Mutating a minibinder against cysteine dioxygenase

The target is cysteine dioxygenase from Alphaproteobacteria: MEKPQLPAALKFVEQIRALYIQNLDTDILWDKIRFAMGPLLADKELKKSSKTWPLTVEGVPKVKNLLFYEDPDFGFVFNATVRKANSVTSVHDHGDVWTLYGLIEGHETMYRYSRIDEAPKDVGPAKLKQVGCHSLGPGDVDSVPPGDIHQEHGGAENSMAFIVRAQKAGTFKQRTYNLETGEIKLNDGPILIPHALSAV

The starting minibinder is: MSSPEDQEILRAARRYRAGEISQEEFNEWLASFLVAQPAAARYSPLMRAGERYIRVGYGLIDEDDRPGLSVEEYRRRFERALDEAA

The two are predicted to dock like this:
Amino acid sequence: MEKPQLPAALKFVEQIRALYIQNLDTDILWDKIRFAMGPLLADKELKKSSKTWPLTVEGVPKVKNLLFYEDPDFGFVFNATVRKANSVTSVHDHGDVWTLYGLIEGHETMYRYSRIDEAPKDVGPAKLKQVGCHSLGPGDVDSVPPGDIHQEHGGAENSMAFIVRAQKAGTFKQRTYNLETGEIKLNDGPILIPHALSAV
Amino acid sequence: MSSPEDQEILRAARRYRAGEISQEEFNEWLASFLVAQPAAARYSPLMRAGERYIRVGYGLIDEDDRPGLSVEEYRRRFERALDEAA
């Protein structure tokens, strides 16, 4: 994909690329990417652009992301989502793929879970224990490492998030978890909708 | 003896303190400067204070790592580190 035309996002592409060539330990790499994401989320042009992002797209399932960029050399991607007020996601993970979830506008609550059963990763029944609950507001970046089990609750208003993933959705399996039955279902994650990221 | 990295931070801070660049511009520059440093680089006391200041200012510090200090206290610590490195 072409690099984003929005200046702060283009700079962020170059920052991530410069980090990738250092061959850092994965946790160190993603902490540094998260650090760099702070100024991006504060960028006024990005905030203005986010107000134009669609809540729904005709003919597309509710679980969708905008796709702004896929790096041709390193494979990391920039996505966005608009989360409807008071909505609740599935309890899920992002497979073995790092994700950073940065909130531009609105507020969300993130619930976190750990498996306390010993069954294989893809095989239930899973016994889940809630191990965290925290609020996200504008500018906050949540770290979602491989295997992290979580659920997002939308706040009183729609929210807009900028998302960095190590790998494009549809190229790996995610897991959804049924808290009552422990059933695990594999899926390909959100549908991706190409969307140019430029200054408005 | 200040490092080349500290000298760069001090130059940018003098511009901010003189009103030549805004706090927002300085913070963006400092975040970018620190991101560009090699991961194996040994951070000076000034660089460490700057990194904490940036993380707190952008809401990037996990609550478990926060010693109960306000954002203004992290700013004050960074200002002291600037003065000590000068």
């Amino acid at each position: 994909m072409e690099k984003p035309q929005l200046p702060a996002a283009l700079k962020f592409v170059e920052q991530i690329r410069a980090l990738y060539i250092q061959n850092l330990d994965t946790d160190i790499l993603w902490d540094k990417i998260r650090f760099a994401m702070g100024p991006l989320l504060a960028d006024k042009e990005l905030k203005k652009s986010s107000k134009t992002w669609p809540l729904t797209v005709e003919g597309v399932p509710k679980v969708k992301n905008l796709l702004f960029y896929e790096d041709p050399d390193f494979g990391f991607v920039f996505n966005a989502t608009v989360r409807k007020a008071n909505s609740v996601t599935s309890v899920h993970d992002h497979g073995d793929v790092w994700t950073l979830y940065g909130l531009i506008e609105g507020h969300e609550t993130m619930y976190r879970y750990s498996r306390i059963d010993e069954a294989p990763k893809d095989v239930g029944p899973a016994k889940l224990k809630q191990v965290g609950c925290h609020s996200l507001g504008p500018g906050d970046v949540d770290s979602v490492p491989p295997g992290d089990i979580h659920q997002e609750h939308g706040g009183a208003e729609n929210s807009m998030a900028f998302i960095v993933r190590a790998q494009k959705a549809g190229t790996f399996k995610q897991r959804t978890y049924n808290l009552e039955t422990g059933e695990i279902k594999l899926n390909d994650g959100p549908i991706l909708i190409p969307h140019a990221l430029s200054a408005v | 003896m200040s490092s080349p990295e500290d000298q760069e931070i001090l130059r940018a801070a003098r511009r901010y303190r003189a009103g030549e660049i805004s706090q927002e511009e300085f913070n963006e520059w400092l975040a970018s400067f620190l991101v560009a440093q090699p991961a194996a680089a040994r951070y000076s006391p000034l660089m460490r204070a700057g990194e904490r200041y940036i993380r707190v200012g952008y809401g990037l510090i996990d609550e478990d790592d926060r010693p109960g200090l306000s954002v203004e206290e992290y700013r004050r610590r960074f200002e002291r580190a600037l003065d000590e490195a000068a």

Nothing here was measured in a laboratory: the structures are predicted, and each effect is judged by a computed interface score.

1. The starting design serves as the first template, the best design so far. The first variant combines Ala39Ser and Tyr58Val. Binder Ala39, in a loop, rests on target Leu24 and hydrogen-bonds through its backbone to target Gln22, while Tyr58, in the binder's third helix, covers target Gly38, Pro39 and Ala42. Predicted binding is greatly reduced. The binder can no longer be placed reliably, perhaps because valine covers much less surface than tyrosine, though either mutation could be responsible.

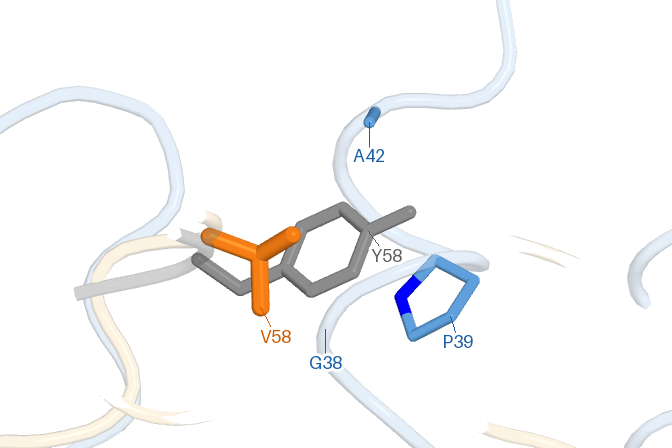
Tyr58Val laid onto the template's pose, with the old side chain gray, the new one orange, and target Gly38, Pro39 and Ala42 blue. In every panel, a dashed line is a polar contact in that particular model; only those that persist from model to model count as bonds in the text.

2. Asp62Pro replaces a binder loop residue that forms a salt bridge with target Arg34. The variant is a better predicted binder and becomes the template. Proline makes no lasting contact with the target, so the salt bridge appears dispensable. Its ring restricts the backbone and may hold the loop in a useful shape.

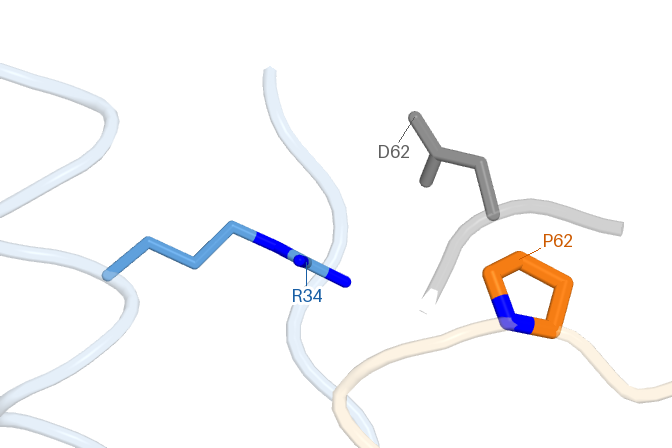
Asp62Pro, shown with target Arg34.

3. Tyr58Asp puts a short acid in place of the ring lying over target Gly38, Pro39 and Ala42. Predicted affinity decreases sharply, and no dependable binding arrangement emerges. These small, uncharged target residues probably offer a carboxylate nothing to repay the loss of its surrounding water.

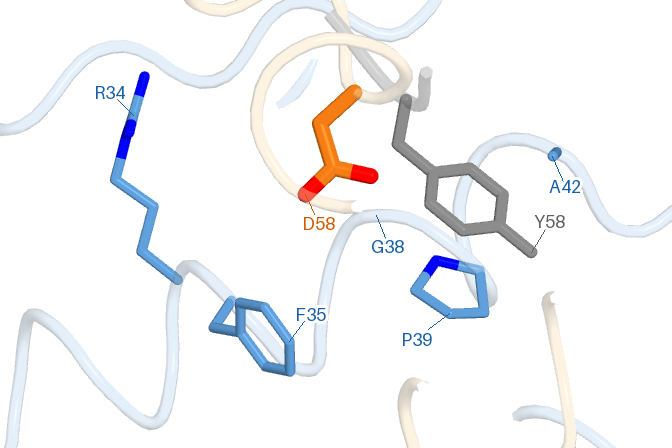
Tyr58Asp laid onto the template's pose, with target Arg34, Phe35, Gly38, Pro39 and Ala42.

4. Glu24Ala trims a residue in the binder's second helix that only grazes target Lys44. The variant is far inferior by the score. Alanine has no persistent partner on the target. Lost charge attraction may contribute, but so faint a contact hardly explains the size of the effect.

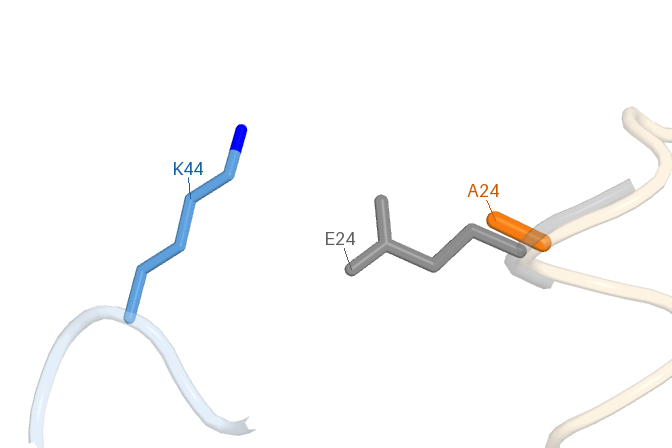
Glu24Ala, shown with target Lys44.

5. Gly59Asp adds a side chain where a binder loop brushes target Gly139 and Asp140. This variant underperforms badly in silico. The new aspartate sits near target Asp140, and binder Leu60 stops packing against target Arg34. Repulsion between the acids is a likely cause, and the loop may also need glycine's backbone freedom.

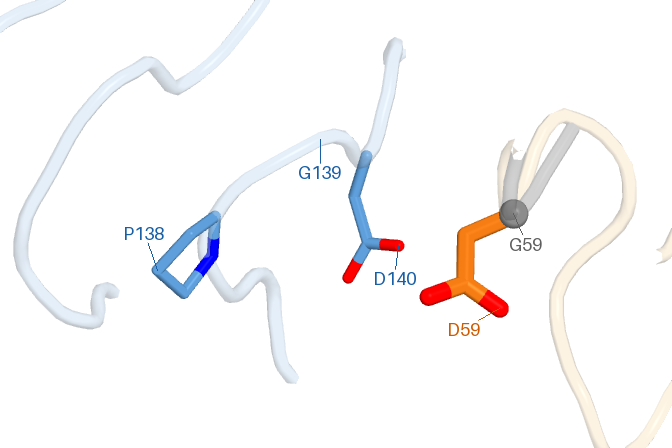
Gly59Asp beside target Pro138, Gly139 and Asp140.

6. Glu24Asp and Glu28Ile alter two glutamates in the binder's second helix, which lightly touch target Lys44 and Lys11, respectively. The result is a much poorer predicted binder. Binder Asp24 keeps no regular contact, Ile28 skims target Lys11 and Pro39, and binder Val35 picks up target Leu19. Both mutations may weaken attraction to the lysines, but their effects cannot be separated.

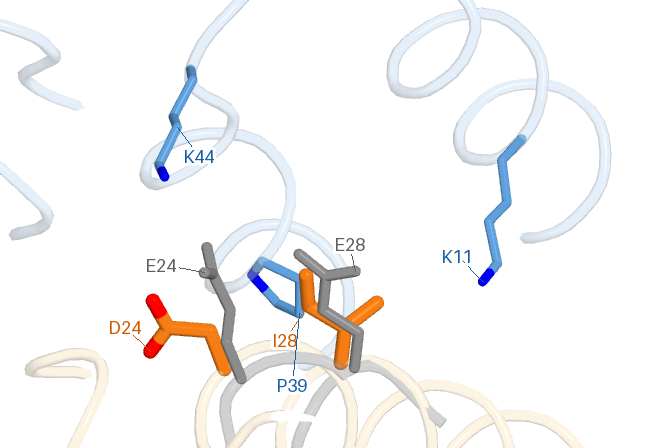
Glu28Ile and Glu24Asp, with target Lys11, Pro39 and Lys44.

7. Pro38Glu changes a residue in the loop after the binder's second helix, where proline just reaches target Gln22. Predicted binding is strongly reduced. Glutamate makes the same marginal contact, so the contacts leave the result unexplained. A long, charged side chain may simply suit this site poorly.

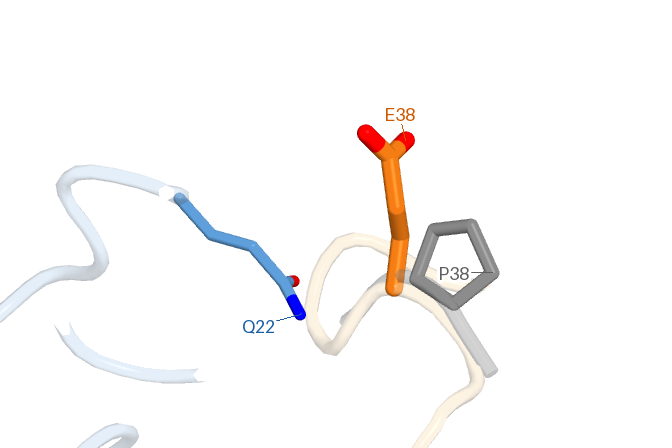
Pro38Glu beside target Gln22.

8. Leu60Phe enlarges a binder loop residue that nestles among target Arg34, Phe35, Gly38 and Val141 and makes a backbone hydrogen bond to that arginine. Predicted affinity decreases steeply, and the binder's position becomes uncertain. Both side chains are hydrophobic, which suggests that the rigid ring is too bulky for this hollow.

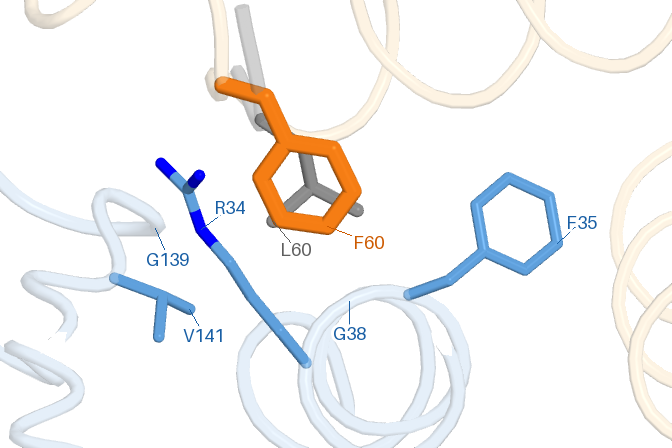
Leu60Phe among target Arg34, Phe35, Gly38, Gly139 and Val141.

9. Tyr58Phe removes only the hydroxyl from the ring covering target Gly38, Pro39 and Ala42. By the score the variant is far inferior, and it has no convincing placement on the target. An aromatic ring alone thus seems insufficient, although the modelled contacts show no hydrogen bond to the target that would explain the hydroxyl's value.

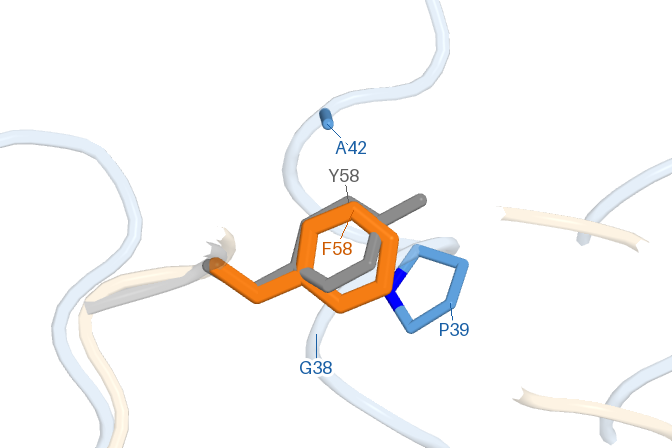
Tyr58Phe laid onto the template's pose, with target Gly38, Pro39 and Ala42.

10. Pro38Thr and Pro67Glu replace two binder loop prolines, the first grazing target Gln22 and the second lacking any regular target contact. Predicted binding is improved, and both mutations enter the template. Binder Thr38 hydrogen-bonds to target Gln22 and packs against it and target Leu24. The backbones of binder Leu34 and Gln37 gain hydrogen bonds to target Lys32, and binder Val35 meets target Leu19. Threonine's hydroxyl and methyl plausibly suit this partly polar, partly hydrophobic patch, but neither mutation is tested alone.

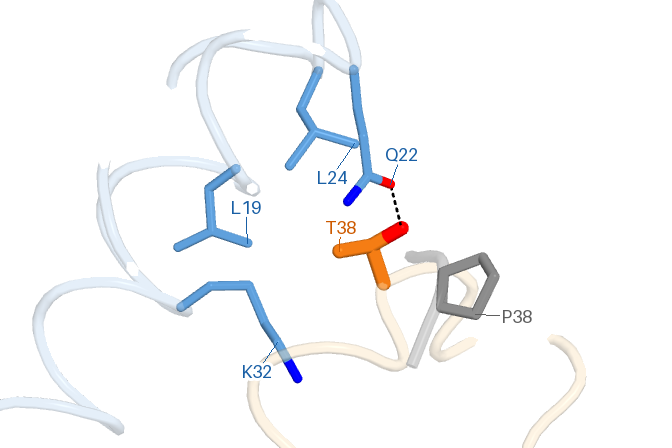
Pro38Thr, with target Leu19, Gln22, Leu24 and Lys32.

11. Glu63Pro changes the loop residue next to binder Pro62, where glutamate has no consistent target partner. The variant outperforms the template in silico and replaces it. Proline also stays clear of the target. Elsewhere, binder Thr38 now leans on target Lys32, binder Arg55 comes near that like-charged lysine, and binder Val35 leaves target Leu19. The benefit is presumably indirect, perhaps from a stiffer loop.

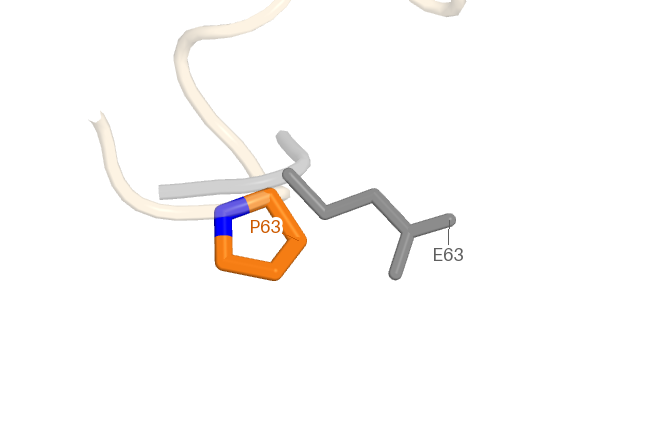
Glu63Pro, with no target residue near enough to draw.

12. Ala12Gln and Ala31Val lie in the binder's first and second helices. Ala12 has no stable target contact, and Ala31 lightly touches target Phe35 and Pro39. Predicted affinity decreases. Val31 packs against both of those residues and binder Val35 regains target Leu19, but binder Thr38 and Arg55 draw away from target Lys32. Added bulk may shift the interface, though Ala12Gln could also contribute.

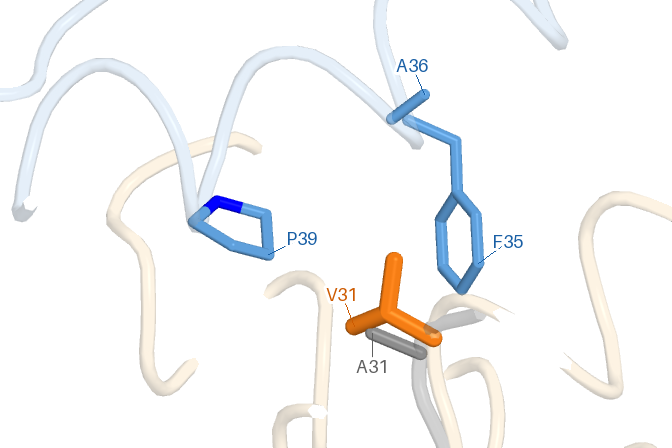
Ala31Val beside target Phe35, Ala36 and Pro39.

13. Tyr43Phe takes the hydroxyl from a binder loop residue that hydrogen-bonds to target Lys32. Predicted binding is greatly reduced. Phenylalanine holds no lasting contact, and binder Leu34 and Gln37 also lose their backbone bonds to that lysine. Binder Thr38 leaves target Leu24, while binder Ala39 recovers its backbone bond to target Gln22. The hydroxyl probably positions the lysine for a whole network of hydrogen bonds.

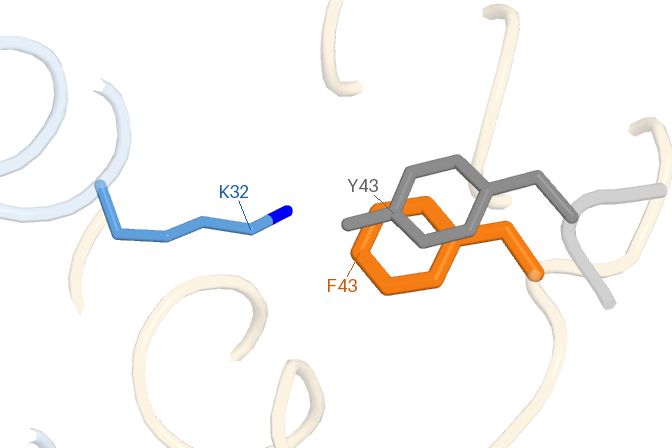
Tyr43Phe, shown with target Lys32.

14. Glu51Asn shortens and neutralizes a residue in the binder's third helix that lies against target Phe35, near the like-charged target Asp31. The variant is a much poorer predicted binder, with no well-defined place on the target. Glutamate's longer chain may supply packing that matters more than the apparent repulsion.

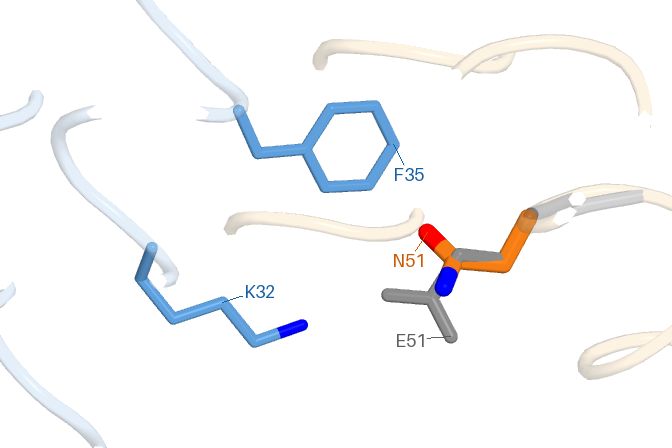
Glu51Asn laid onto the template's pose, with target Lys32 and Phe35.

15. Tyr43Phe and Leu60Phe come together, changing the tyrosine bonded to target Lys32 and the leucine seated on target Phe35, Gly38 and Val141. The pair underperforms severely in silico, and the complex cannot be modelled with confidence. Each mutation is unfavorable alone, and there is no sign that one compensates for the other.

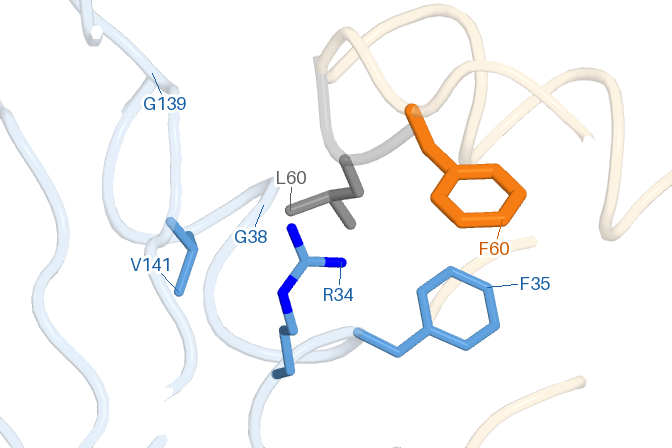
Leu60Phe in the double variant, laid onto the template's pose, with target Arg34, Phe35, Gly38, Gly139 and Val141.

16. Leu60Phe is now made alone in the current template, where leucine contacts target Phe35, Gly38 and Val141 and its backbone bonds to target Arg34. The variant is far inferior by the score, again without a reliable placement. The mutations adopted since variant 8 apparently make no room for the ring.

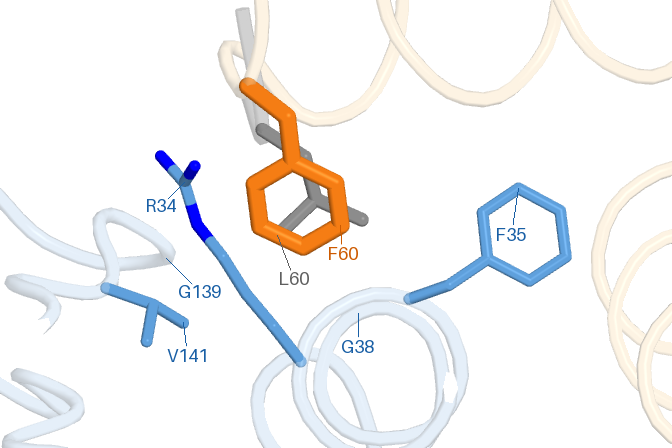
Leu60Phe, with target Arg34, Phe35, Gly38, Gly139 and Val141.

17. Thr38Glu replaces the binder threonine that hydrogen-bonds to target Gln22 and rests on target Leu24 and Lys32. Predicted affinity decreases sharply. Glutamate only brushes target Gln22 and Lys32, binder Leu34 loses its backbone bond to the lysine, and binder Arg55 is no longer near it. Together with variant 7, this suggests that glutamate fits poorly here, even with an opposite charge nearby.

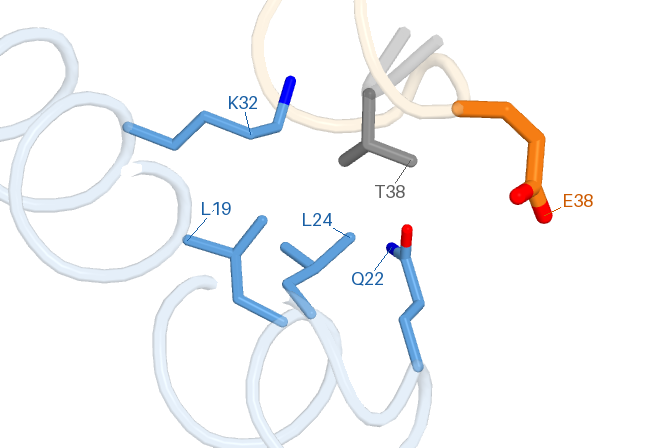
Thr38Glu, with target Leu19, Gln22, Leu24 and Lys32.

18. Leu60Ile keeps the size but moves the branch of the side chain seated on target Phe35, Gly38 and Val141. Predicted binding is reduced, though less than with phenylalanine. Isoleucine packs against target Arg34, Phe35 and Gly38, but loses target Val141 and the backbone bond to the arginine. Binder Arg55 also moves away from target Lys32. Branching next to the backbone probably changes how the residue sits in the hollow.

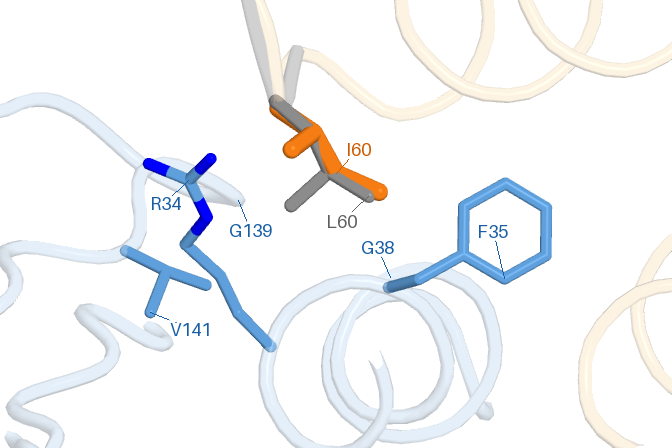
Leu60Ile among target Arg34, Phe35, Gly38, Gly139 and Val141.

The best design overall is variant 11, which carries Pro38Thr, Asp62Pro, Glu63Pro and Pro67Glu. It is a far better predicted binder than the starting design, and its interface is modelled with confidence. Its sequence is: MSSPEDQEILRAARRYRAGEISQEEFNEWLASFLVAQTAAARYSPLMRAGERYIRVGYGLIPPDDREGLSVEEYRRRFERALDEAA

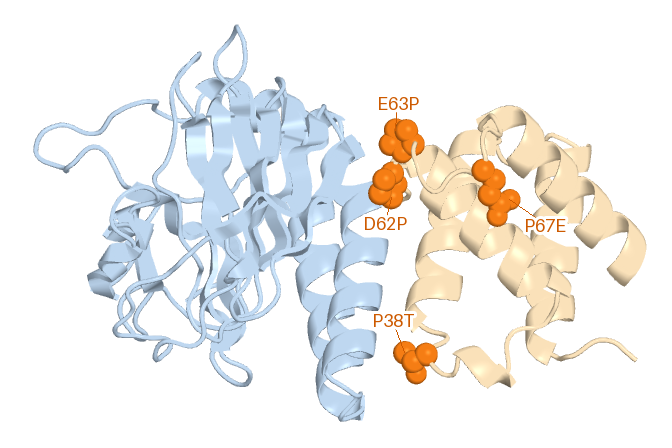
The final complex, with the target pale blue, the binder pale orange, and side chains that differ from the start as orange spheres.

Against this target, the predictions favor a binder that surrounds target Phe35 with nonpolar surface, here from binder Leu34, Val35, Ile54 and Leu60 and the long side chains of Glu51 and Arg55. Binder Arg55 also forms a salt bridge with target Asp31, and binder Ser32 hydrogen-bonds to target Lys11. Among the residues tried, the preferred ones are leucine at binder position 60, reaching target Val141, and tyrosine at 58, covering target Gly38, Pro39 and Ala42.

The predictions also favor a polar network around target Lys32, built from binder Tyr43 and the backbones of Leu34 and Gln37, with a compact threonine at binder position 38 bonding to target Gln22. Prolines at binder positions 62 and 63 help without steadily touching the target. The predictions argue against acids at binder positions 38, 58 and 59, loss of the hydroxyl at 43 or 58, a bulkier or differently branched residue at 60, and shortening the glutamates at 24 and 51.